# Fitting a minibinder to a YkgJ family cysteine cluster protein

How do you get a small protein to settle on a surface that is part grease, part charge and part exposed backbone? That was the problem posed by our target, a YkgJ family cysteine cluster protein from Sphingomonas rhizophila. Its site combined helices bearing leucines, a phenylalanine and arginines with a short connecting loop. Covering nonpolar groups is generally favorable, but polar groups that lose their water need new partners.

The target sequence was: MARDGSDLCLNCGLCCRGVLHGHGVVRDDEVGRLRERGLDVFESNGRVSFGLPCPRLGADLACEVYADRPDACARYRCGMLDEYLDGVIDLEQSAARLAEVERLLANVRAVTDSAMTIAGVRQRWRRGLADYLSGDPATAAEEQAAFLHITALCRYLDRYILSPLEQSIMRDLDHSLEPTPDPS

We began with this 68-residue minibinder: MSLEELMEKYDIEAVAYNPKTKRLVILFFDEGNQPKLLSADEKLTEEEGKDEEKAAEVVKKAMEKYLQ

Co-folded model of the target and the binder:
Amino acid sequence: MARDGSDLCLNCGLCCRGVLHGHGVVRDDEVGRLRERGLDVFESNGRVSFGLPCPRLGADLACEVYADRPDACARYRCGMLDEYLDGVIDLEQSAARLAEVERLLANVRAVTDSAMTIAGVRQRWRRGLADYLSGDPATAAEEQAAFLHITALCRYLDRYILSPLEQSIMRDLDHSLEPTPDPS
Amino acid sequence: MSLEELMEKYDIEAVAYNPKTKRLVILFFDEGNQPKLLSADEKLTEEEGKDEEKAAEVVKKAMEKYLQ
């Protein structure tokens, strides 16, 4: 019959684990409630946010406060959730995507500082892609392997997990080859 | 063929000029969907490496050679 997002999201956990995003926005009228529910609410640059990985994600990948989750979580729909709700994929196909994400995450975790969130690793990769590609080629093989693992994870998330808008952002060309006006 | 068209054709994620090697570096995904780095053979000046038409020429040659 009609599909419910909880069918997928209560078995997913990617957002809650900080894989897709490093934080969510908190409205001023939510601050007290979210702190009472045990979320990591903080203020930075005049904005109130909650931190990810979320401490309320259960070991079974179900949100322990799902019915009372932040408005940002309630309104957010990743591309995979949209495809599920639209009937493009079923729960078995969504589970297969999650299994591939876990494999890619394991590769990234093996080569990155455990203190860094996956969303943070991905953001730094995006911001530093051109600098990395134009950097010192004597870069140790370990650094190249880490770079390629992160690239594979980012590509997979863009293609199979993130929304079309988020996908288009990830496909923007980041290189030093922009056309320039005549330099003379 | 424009650099944008080449990037779509060859599943290229990024192209950058490396000033230390003076070569273009191409980050792309192969047929097995695995990311690869390819340093093009042609050495370019910094101006040439930032010229999109020249970059398209070099990228096309590098990808054709790689796939042979």
């Amino acid at each position: 019959m009609a599909r419910d997002g909880s069918d997928l999201c209560l078995n997913c956990g990617l957002c809650c684990r900080g894989v897709l995003h490093g934080h969510g926005v908190v409205r001023d009228d939510e601050v007290g409630r979210l702190r009472e529910r045990g979320l990591d609410v903080f203020e930075s640059n005049g904005r109130v946010s909650f931190g990810l990985p979320c401490p309320r994600l259960g070991a079974d990948l179900a949100c322990e406060v799902y019915a009372d989750r932040p408005d940002a979580c309630a309104r957010y729909r990743c591309g995979m959730l949209d495809e599920y709700l639209d009937g493009v994929i079923d729960l078995e196909q969504s589970a297969a995507r999650l299994a591939e994400v876990e494999r890619l995450l394991a590769n990234v975790r093996a080569v990155t500082d455990s203190a860094m969130t996956i969303a943070g690793v991905r953001q730094r990769w995006r911001r530093g892609l051109a600098d990395y590609l134009s950097g010192d080629p004597a870069t140790a093989a370990e650094e190249q392997a880490a770079f390629l693992h992160i690239t594979a994870l980012c590509r997979y998330l863009d293609r199979y997990i993130l929304s079309p808008l988020e996908q288009s952002i990830m496909r923007d060309l980041d290189h030093s080859l922009e056309p320039t006006p005549d330099p003379s | 063929m424009s650099l944008e068209e080449l990037m779509e054709k060859y599943d290229i994620e990024a192209v950058a000029y490396n000033p230390k090697t003076k070569r273009l570096v191409i980050l792309f995904f192969d047929e097995g969907n695995q990311p690869k780095l390819l340093s093009a053979d042609e050495k370019l000046t910094e101006e040439e490496g930032k010229d999109e038409e020249k970059a398209a020429e070099v990228v096309k040659k590098a990808m054709e050679k790689y796939l042979q």

Every structure and outcome I describe came from a structural model, so take them as plausible predictions that no experiment has checked. A script chose the replacements, always in the binder, and each variant was compared with the best design so far, which I'll call the incumbent.

## 1. Asn18 to Ile

In our computational screen, Asn18 to Ile was predicted to weaken binding greatly. On the binder's first strand, Asn18 had rested against the target's Ser134 and hydrogen-bonded to the backbone of its Gly135. The variant could not be placed reliably on the target. Isoleucine's side chain cannot hydrogen-bond, so I suspect the target's loop lost a useful partner.

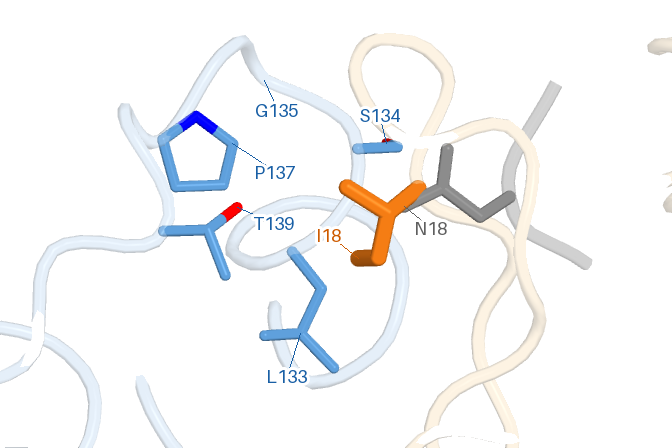
Asn18 to Ile near the target's Leu133, Ser134 and Gly135, with the old side chain gray, the new one orange and target residues blue. The close-ups each come from a single predicted structure, whose polar contacts are dashed; only those that persist from model to model count as bonds in the text.

## 2. Leu6 to Ala and Glu52 to Asp

The binder bearing Leu6 to Ala and Glu52 to Asp was predicted to engage the target far less tightly than the incumbent. Neither position, in the first and third helices respectively, had kept steady contact with the target, yet the variant had no dependable binding arrangement. The contacts did not explain this, although either replacement might have disturbed the binder's own fold.

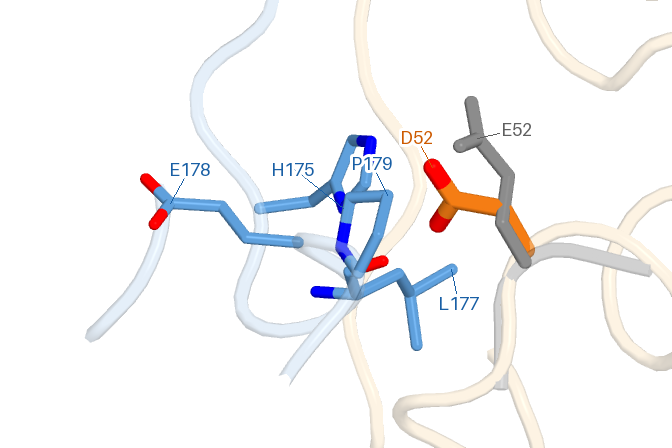
Glu52 to Asp, with the variant laid onto the earlier pose, near the target's His175, Leu177, Glu178 and Pro179.

## 3. Phe29 to Pro

I'd call Phe29 to Pro a heavy loser for predicted binding. From the second strand, Phe29 had laid its ring against the target's Thr151 and Arg155, and with proline no convincing complex emerged. Proline offers much less surface and lacks the backbone NH used in strand pairing, so both contact and strand may have suffered.

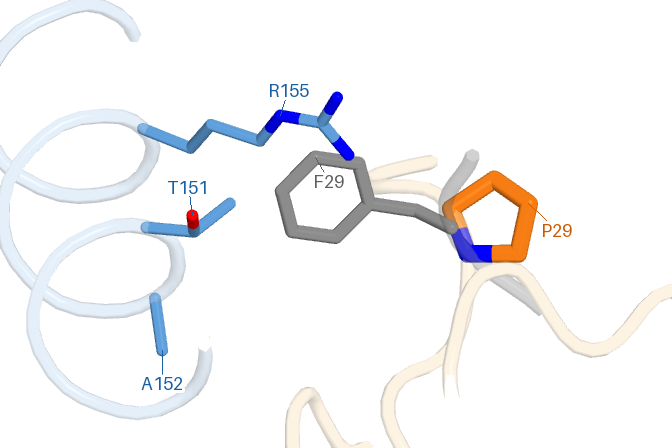
Phe29 to Pro beside the target's Thr151, Ala152 and Arg155.

## 4. Asn33 to Trp and Glu52 to Ile

A quick pass on Asn33 to Trp with Glu52 to Ile: the pair seemed to hurt predicted binding badly. Asn33, on the third strand, had hydrogen-bonded to the target's Arg155, while Glu52 had no lasting target contact. The variant's placement was uncertain. Tryptophan has no side-chain oxygen to offer arginine, but I could not separate that from the helix replacement.

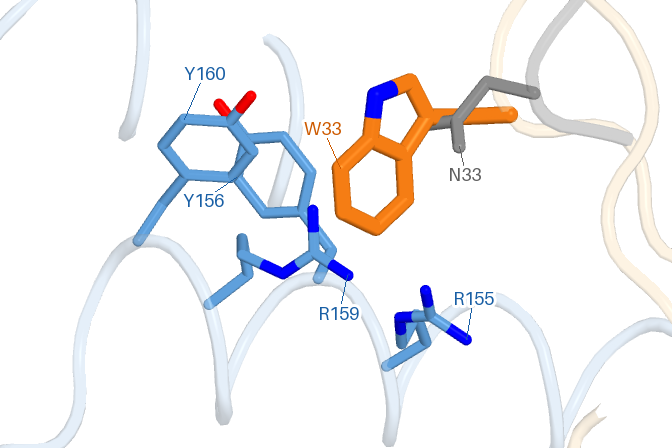
Asn33 to Trp near the target's Arg155, Tyr156, Arg159 and Tyr160.

## 5. Leu37 to Val

Here's what Leu37 to Val did to this binder: it sharply lowered predicted affinity. Leu37 had reached from the third strand to the target's Gln144, Phe147 and Leu148, and the valine variant found no secure position. Valine is also nonpolar, but it is shorter and branches nearer the backbone, which suggested that reach and shape mattered here.

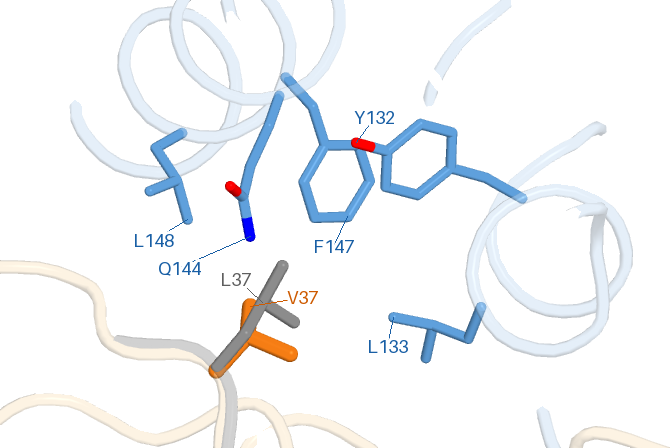
Leu37 to Val, with the variant laid onto the earlier pose, near the target's Gln144, Phe147 and Leu148.

## 6. Pro35 to Ile

In our screen, Pro35 to Ile was predicted to weaken binding severely. Pro35, also on the third strand, had nestled against the target's Leu148, Thr151 and Ala152. With isoleucine, the complex could not be modelled with confidence. Perhaps the compact ring fitted this helix face better, or perhaps it held the binder's backbone in a useful shape.

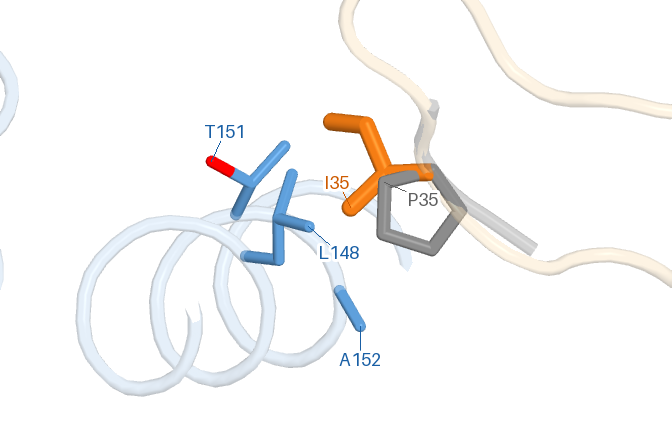
Pro35 to Ile, with the variant laid onto the earlier pose, beside the target's Leu148, Thr151 and Ala152.

## 7. Asn18 to Pro

The binder bearing Asn18 to Pro was predicted to engage the target less tightly than the incumbent. No trustworthy arrangement replaced the old contacts with the target's Ser134 and Gly135. Like isoleucine, proline has no side-chain hydrogen-bond donor, which fitted the same explanation, though the contacts did not say why this setback was milder.

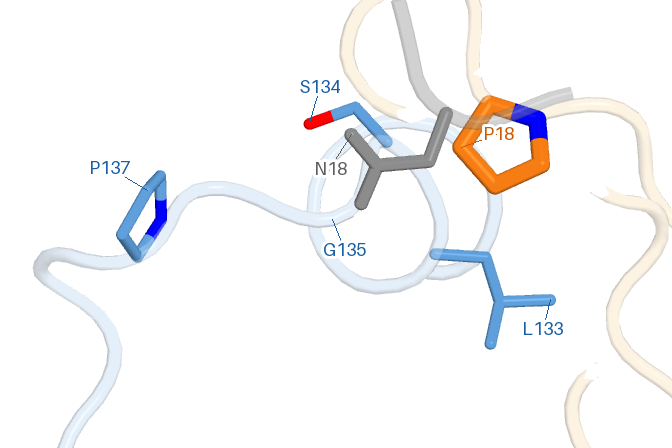
Asn18 to Pro near the target's Leu133, Ser134, Gly135 and Pro137.

## 8. Asn18 to Leu and Leu27 to Pro

I'd call Asn18 to Leu with Leu27 to Pro a big loser for predicted binding. The first removed the amide facing the target's loop, and the second removed a leucine that had met the target's Phe147 and Thr151 from the second strand. The variant had no reliable placement, and either replacement could have been responsible.

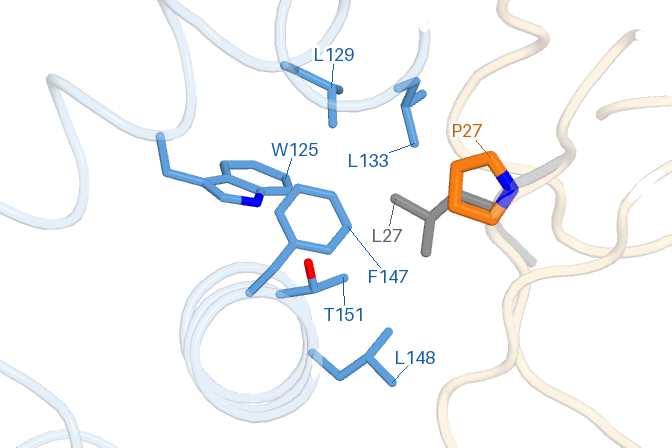
Leu27 to Pro, with the variant laid onto the earlier pose, near the target's Leu129, Leu133, Phe147 and Thr151.

## 9. Leu27 to Gly

A quick look at Leu27 to Gly: it seemed to hurt predicted binding a great deal. The side chain that had covered the target's Phe147 and Thr151 was gone, and the binding arrangement became uncertain. This time position 27 changed alone. Glycine probably left a nonpolar gap, and it may also have loosened the strand.

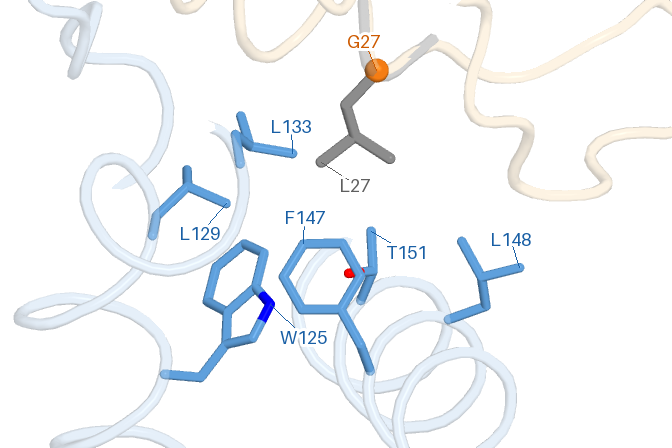
Leu27 to Gly, with the variant laid onto the earlier pose, near the target's Leu129, Leu133, Phe147 and Thr151.

## 10. Ser39 to Tyr

Here's what Ser39 to Tyr did: it raised predicted affinity. Serine, on the third strand, had made no consistent target contact, whereas tyrosine lay against Pro137 in the target's loop. Aromatic rings pair well with proline rings, so the gain plausibly came from that added surface. This variant became the incumbent.

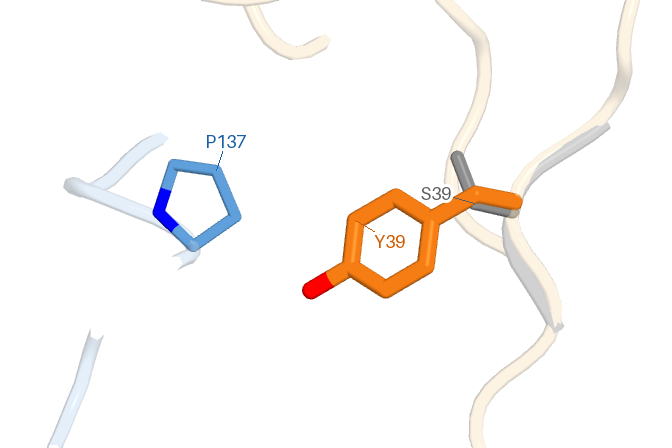
Ser39 to Tyr beside the target's Pro137.

## 11. Asn33 to Asp

In our screen, Asn33 to Asp was predicted to leave binding about unchanged. A hydrogen bond to the target's Arg155 gave way to salt bridges with its Arg155 and Arg159, and the binder's Glu13 gained a salt bridge to the target's Arg171. Why no benefit? Pairing charges means stripping away some of their water, and that cost may have cancelled the attraction. The incumbent kept Asn33.

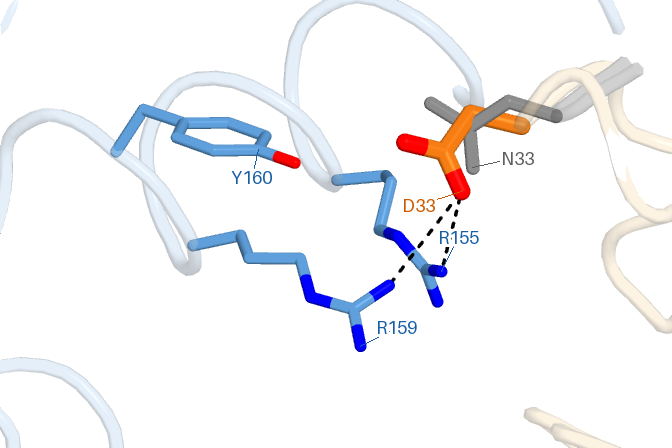
Asn33 to Asp near the target's Arg155, Arg159 and Tyr160.

## 12. Asp11 to Ser

The binder bearing Asp11 to Ser was predicted to engage the target much less tightly than the incumbent. From a binder loop, Asp11 had formed salt bridges with the target's Arg155 and Arg159. Serine held no steady contact, and the binder sat differently. I inferred that this particular negative charge helped set its orientation.

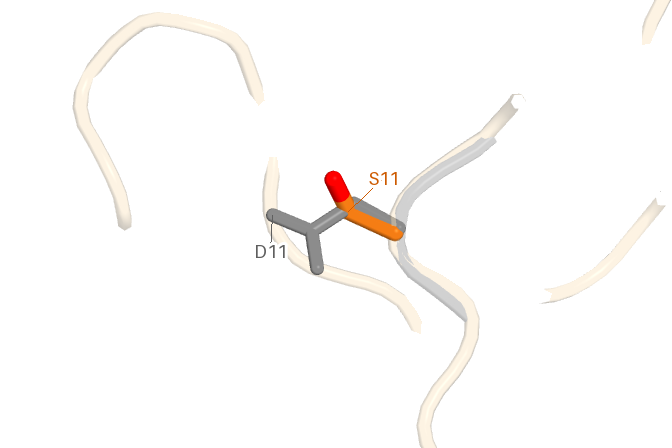
Asp11 to Ser, with the old binder laid onto the new pose and no target residue close enough to draw.

## 13. Asp11 to Trp and Phe29 to Trp

I'd call Asp11 to Trp with Phe29 to Trp a serious loser for predicted binding. The binder shifted, and Trp11 had no stable contact in place of the salt bridges. Trp29 still met the target's Arg155 but no longer its Thr151. Losing the charge at position 11 might have been enough, so the larger ring at 29 could not be judged separately.

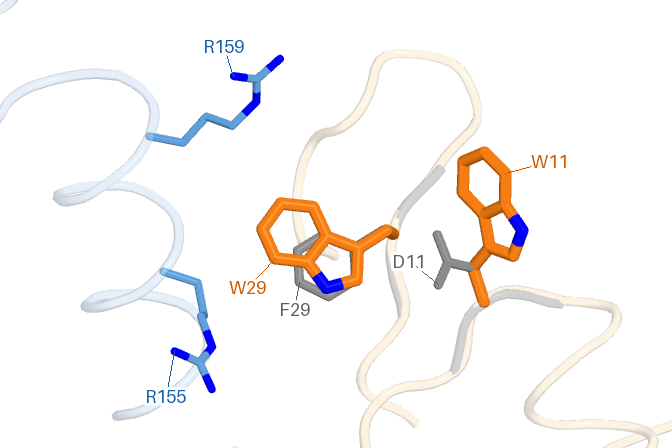
Phe29 to Trp and Asp11 to Trp, with the old binder laid onto the new pose, near the target's Arg155 and Arg159.

## 14. Ala14 to Gln and Phe29 to Ile

A quick pass on Ala14 to Gln with Phe29 to Ile: together they seemed very damaging to predicted binding. Ala14, on the first strand, had touched the target's Leu129. In an altered pose, Gln14 met the target's Phe147 and Leu148 and hydrogen-bonded to its Thr151. Ile29 only grazed the target's Arg159, having left Thr151 and Arg155. Whichever replacement moved the binder, the new contacts apparently did not repay the losses.

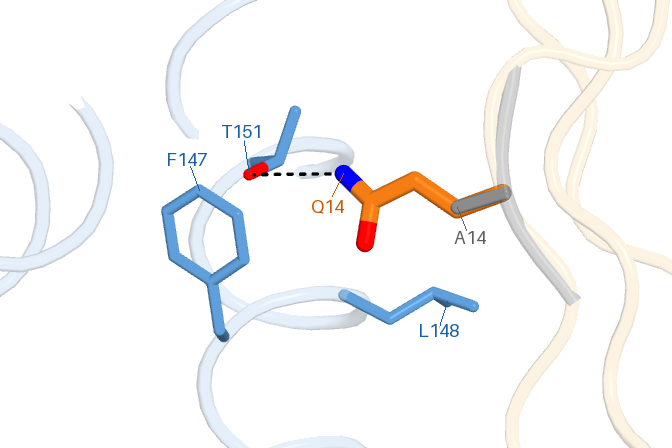
Ala14 to Gln, with the old binder laid onto the new pose, near the target's Phe147, Leu148 and Thr151.

## 15. Asn18 to Ser and Tyr39 to Trp

Here's what Asn18 to Ser with Tyr39 to Trp did: it lowered predicted affinity. In the incumbent, Asn18 touched the target's Ser134 and hydrogen-bonded to the backbone of its Leu133 and Gly135, whereas serine just brushed Leu133. Trp39 preserved the contact with the target's Pro137. Elsewhere, the binder's Lys20 lost the target's Asp136, and its Pro35 lost the target's Thr151. I suspected serine was too short, though tryptophan may have contributed.

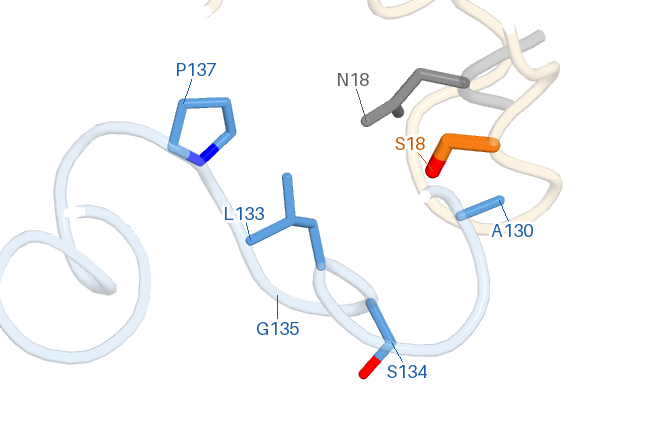
Asn18 to Ser near the target's Leu133, Ser134, Gly135 and Pro137.

## 16. Glu13 to Ile

In our screen, Glu13 to Ile was predicted to strengthen binding. On the first strand, glutamate had only skimmed the target's Ile169, and isoleucine made similarly faint contact with its Thr151 and Arg155. The binder's Phe29 gained the target's Ala152, while its Pro35 lost the target's Thr151. These small shifts hardly explained the result, although isoleucine's preference for strands may have helped. This variant became the incumbent, carrying Tyr39 with it.

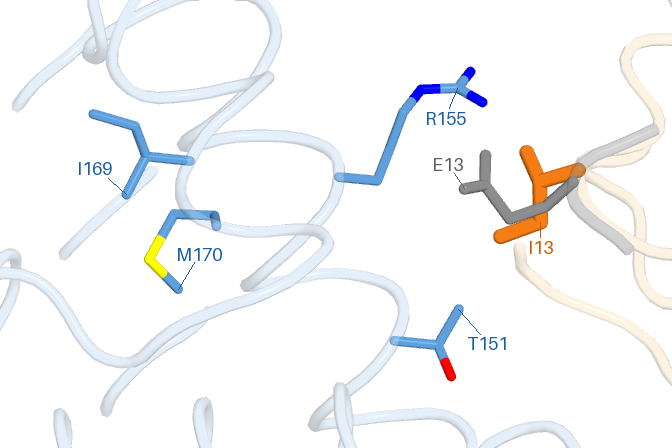
Glu13 to Ile near the target's Thr151, Arg155, Ile169 and Met170.

## 17. Ala16 to Gln and Thr21 to Ile

The binder bearing Ala16 to Gln and Thr21 to Ile was predicted to engage the target more tightly than the incumbent. On the first strand, Gln16 kept alanine's contact with the target's Leu133 and added a hydrogen bond to its Ser134. The backbone of the binder's Tyr17 also gained a hydrogen bond to that serine. In the following binder loop, Ile21 met the target's Pro137, as threonine had, but with a more nonpolar surface. Either replacement or both could have helped, and both were kept.

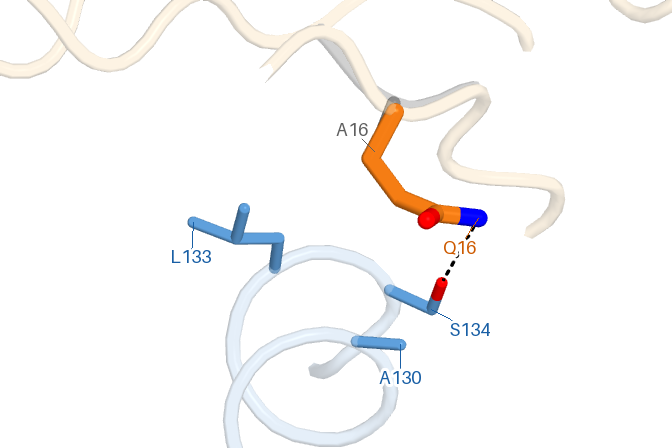
Ala16 to Gln near the target's Ala130, Leu133 and Ser134.

## What this target wants from a binder

The best design combined Ser39 to Tyr, Glu13 to Ile, Ala16 to Gln and Thr21 to Ile. It was predicted to bind far better than the starting design, with a confidently modelled interface.

Its sequence was: MSLEELMEKYDIIAVQYNPKIKRLVILFFDEGNQPKLLYADEKLTEEEGKDEEKAAEVVKKAMEKYLQ

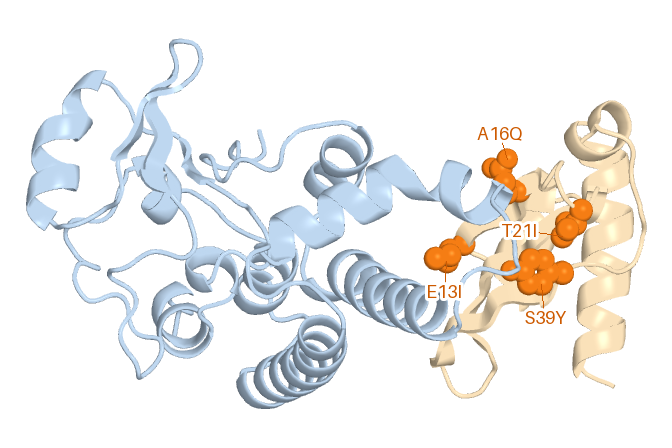
The final complex, with the target pale blue, the binder pale orange and side chains that differ from the start as orange spheres.

Against the target's helix from Gln144 to Arg155, the predictions favored well-fitted nonpolar side chains on the binder: leucines at 27 and 37, an aromatic phenylalanine at 29 and a compact proline at 35. They also favored a negative charge at binder position 11, facing the target's Arg155 and Arg159, while another at 33 brought no clear gain.

Along the target's Leu133 to Gly135, they favored amides able to reach hydrogen-bond partners, namely the binder's Asn18 and perhaps Gln16. Beside the target's Pro137, they favored the binder's aromatic Tyr39. Its Ile21 lay there too, but was only ever tested together with Gln16. The binder's Ile13 helped for reasons that remained unclear.

The predictions argued against shortening the contacting leucines, removing the charge at 11, replacing Asn18 with a nonpolar residue or putting proline into the second strand. And they suggested judging the whole fit, because a new salt bridge or hydrogen bond did not always make a better design.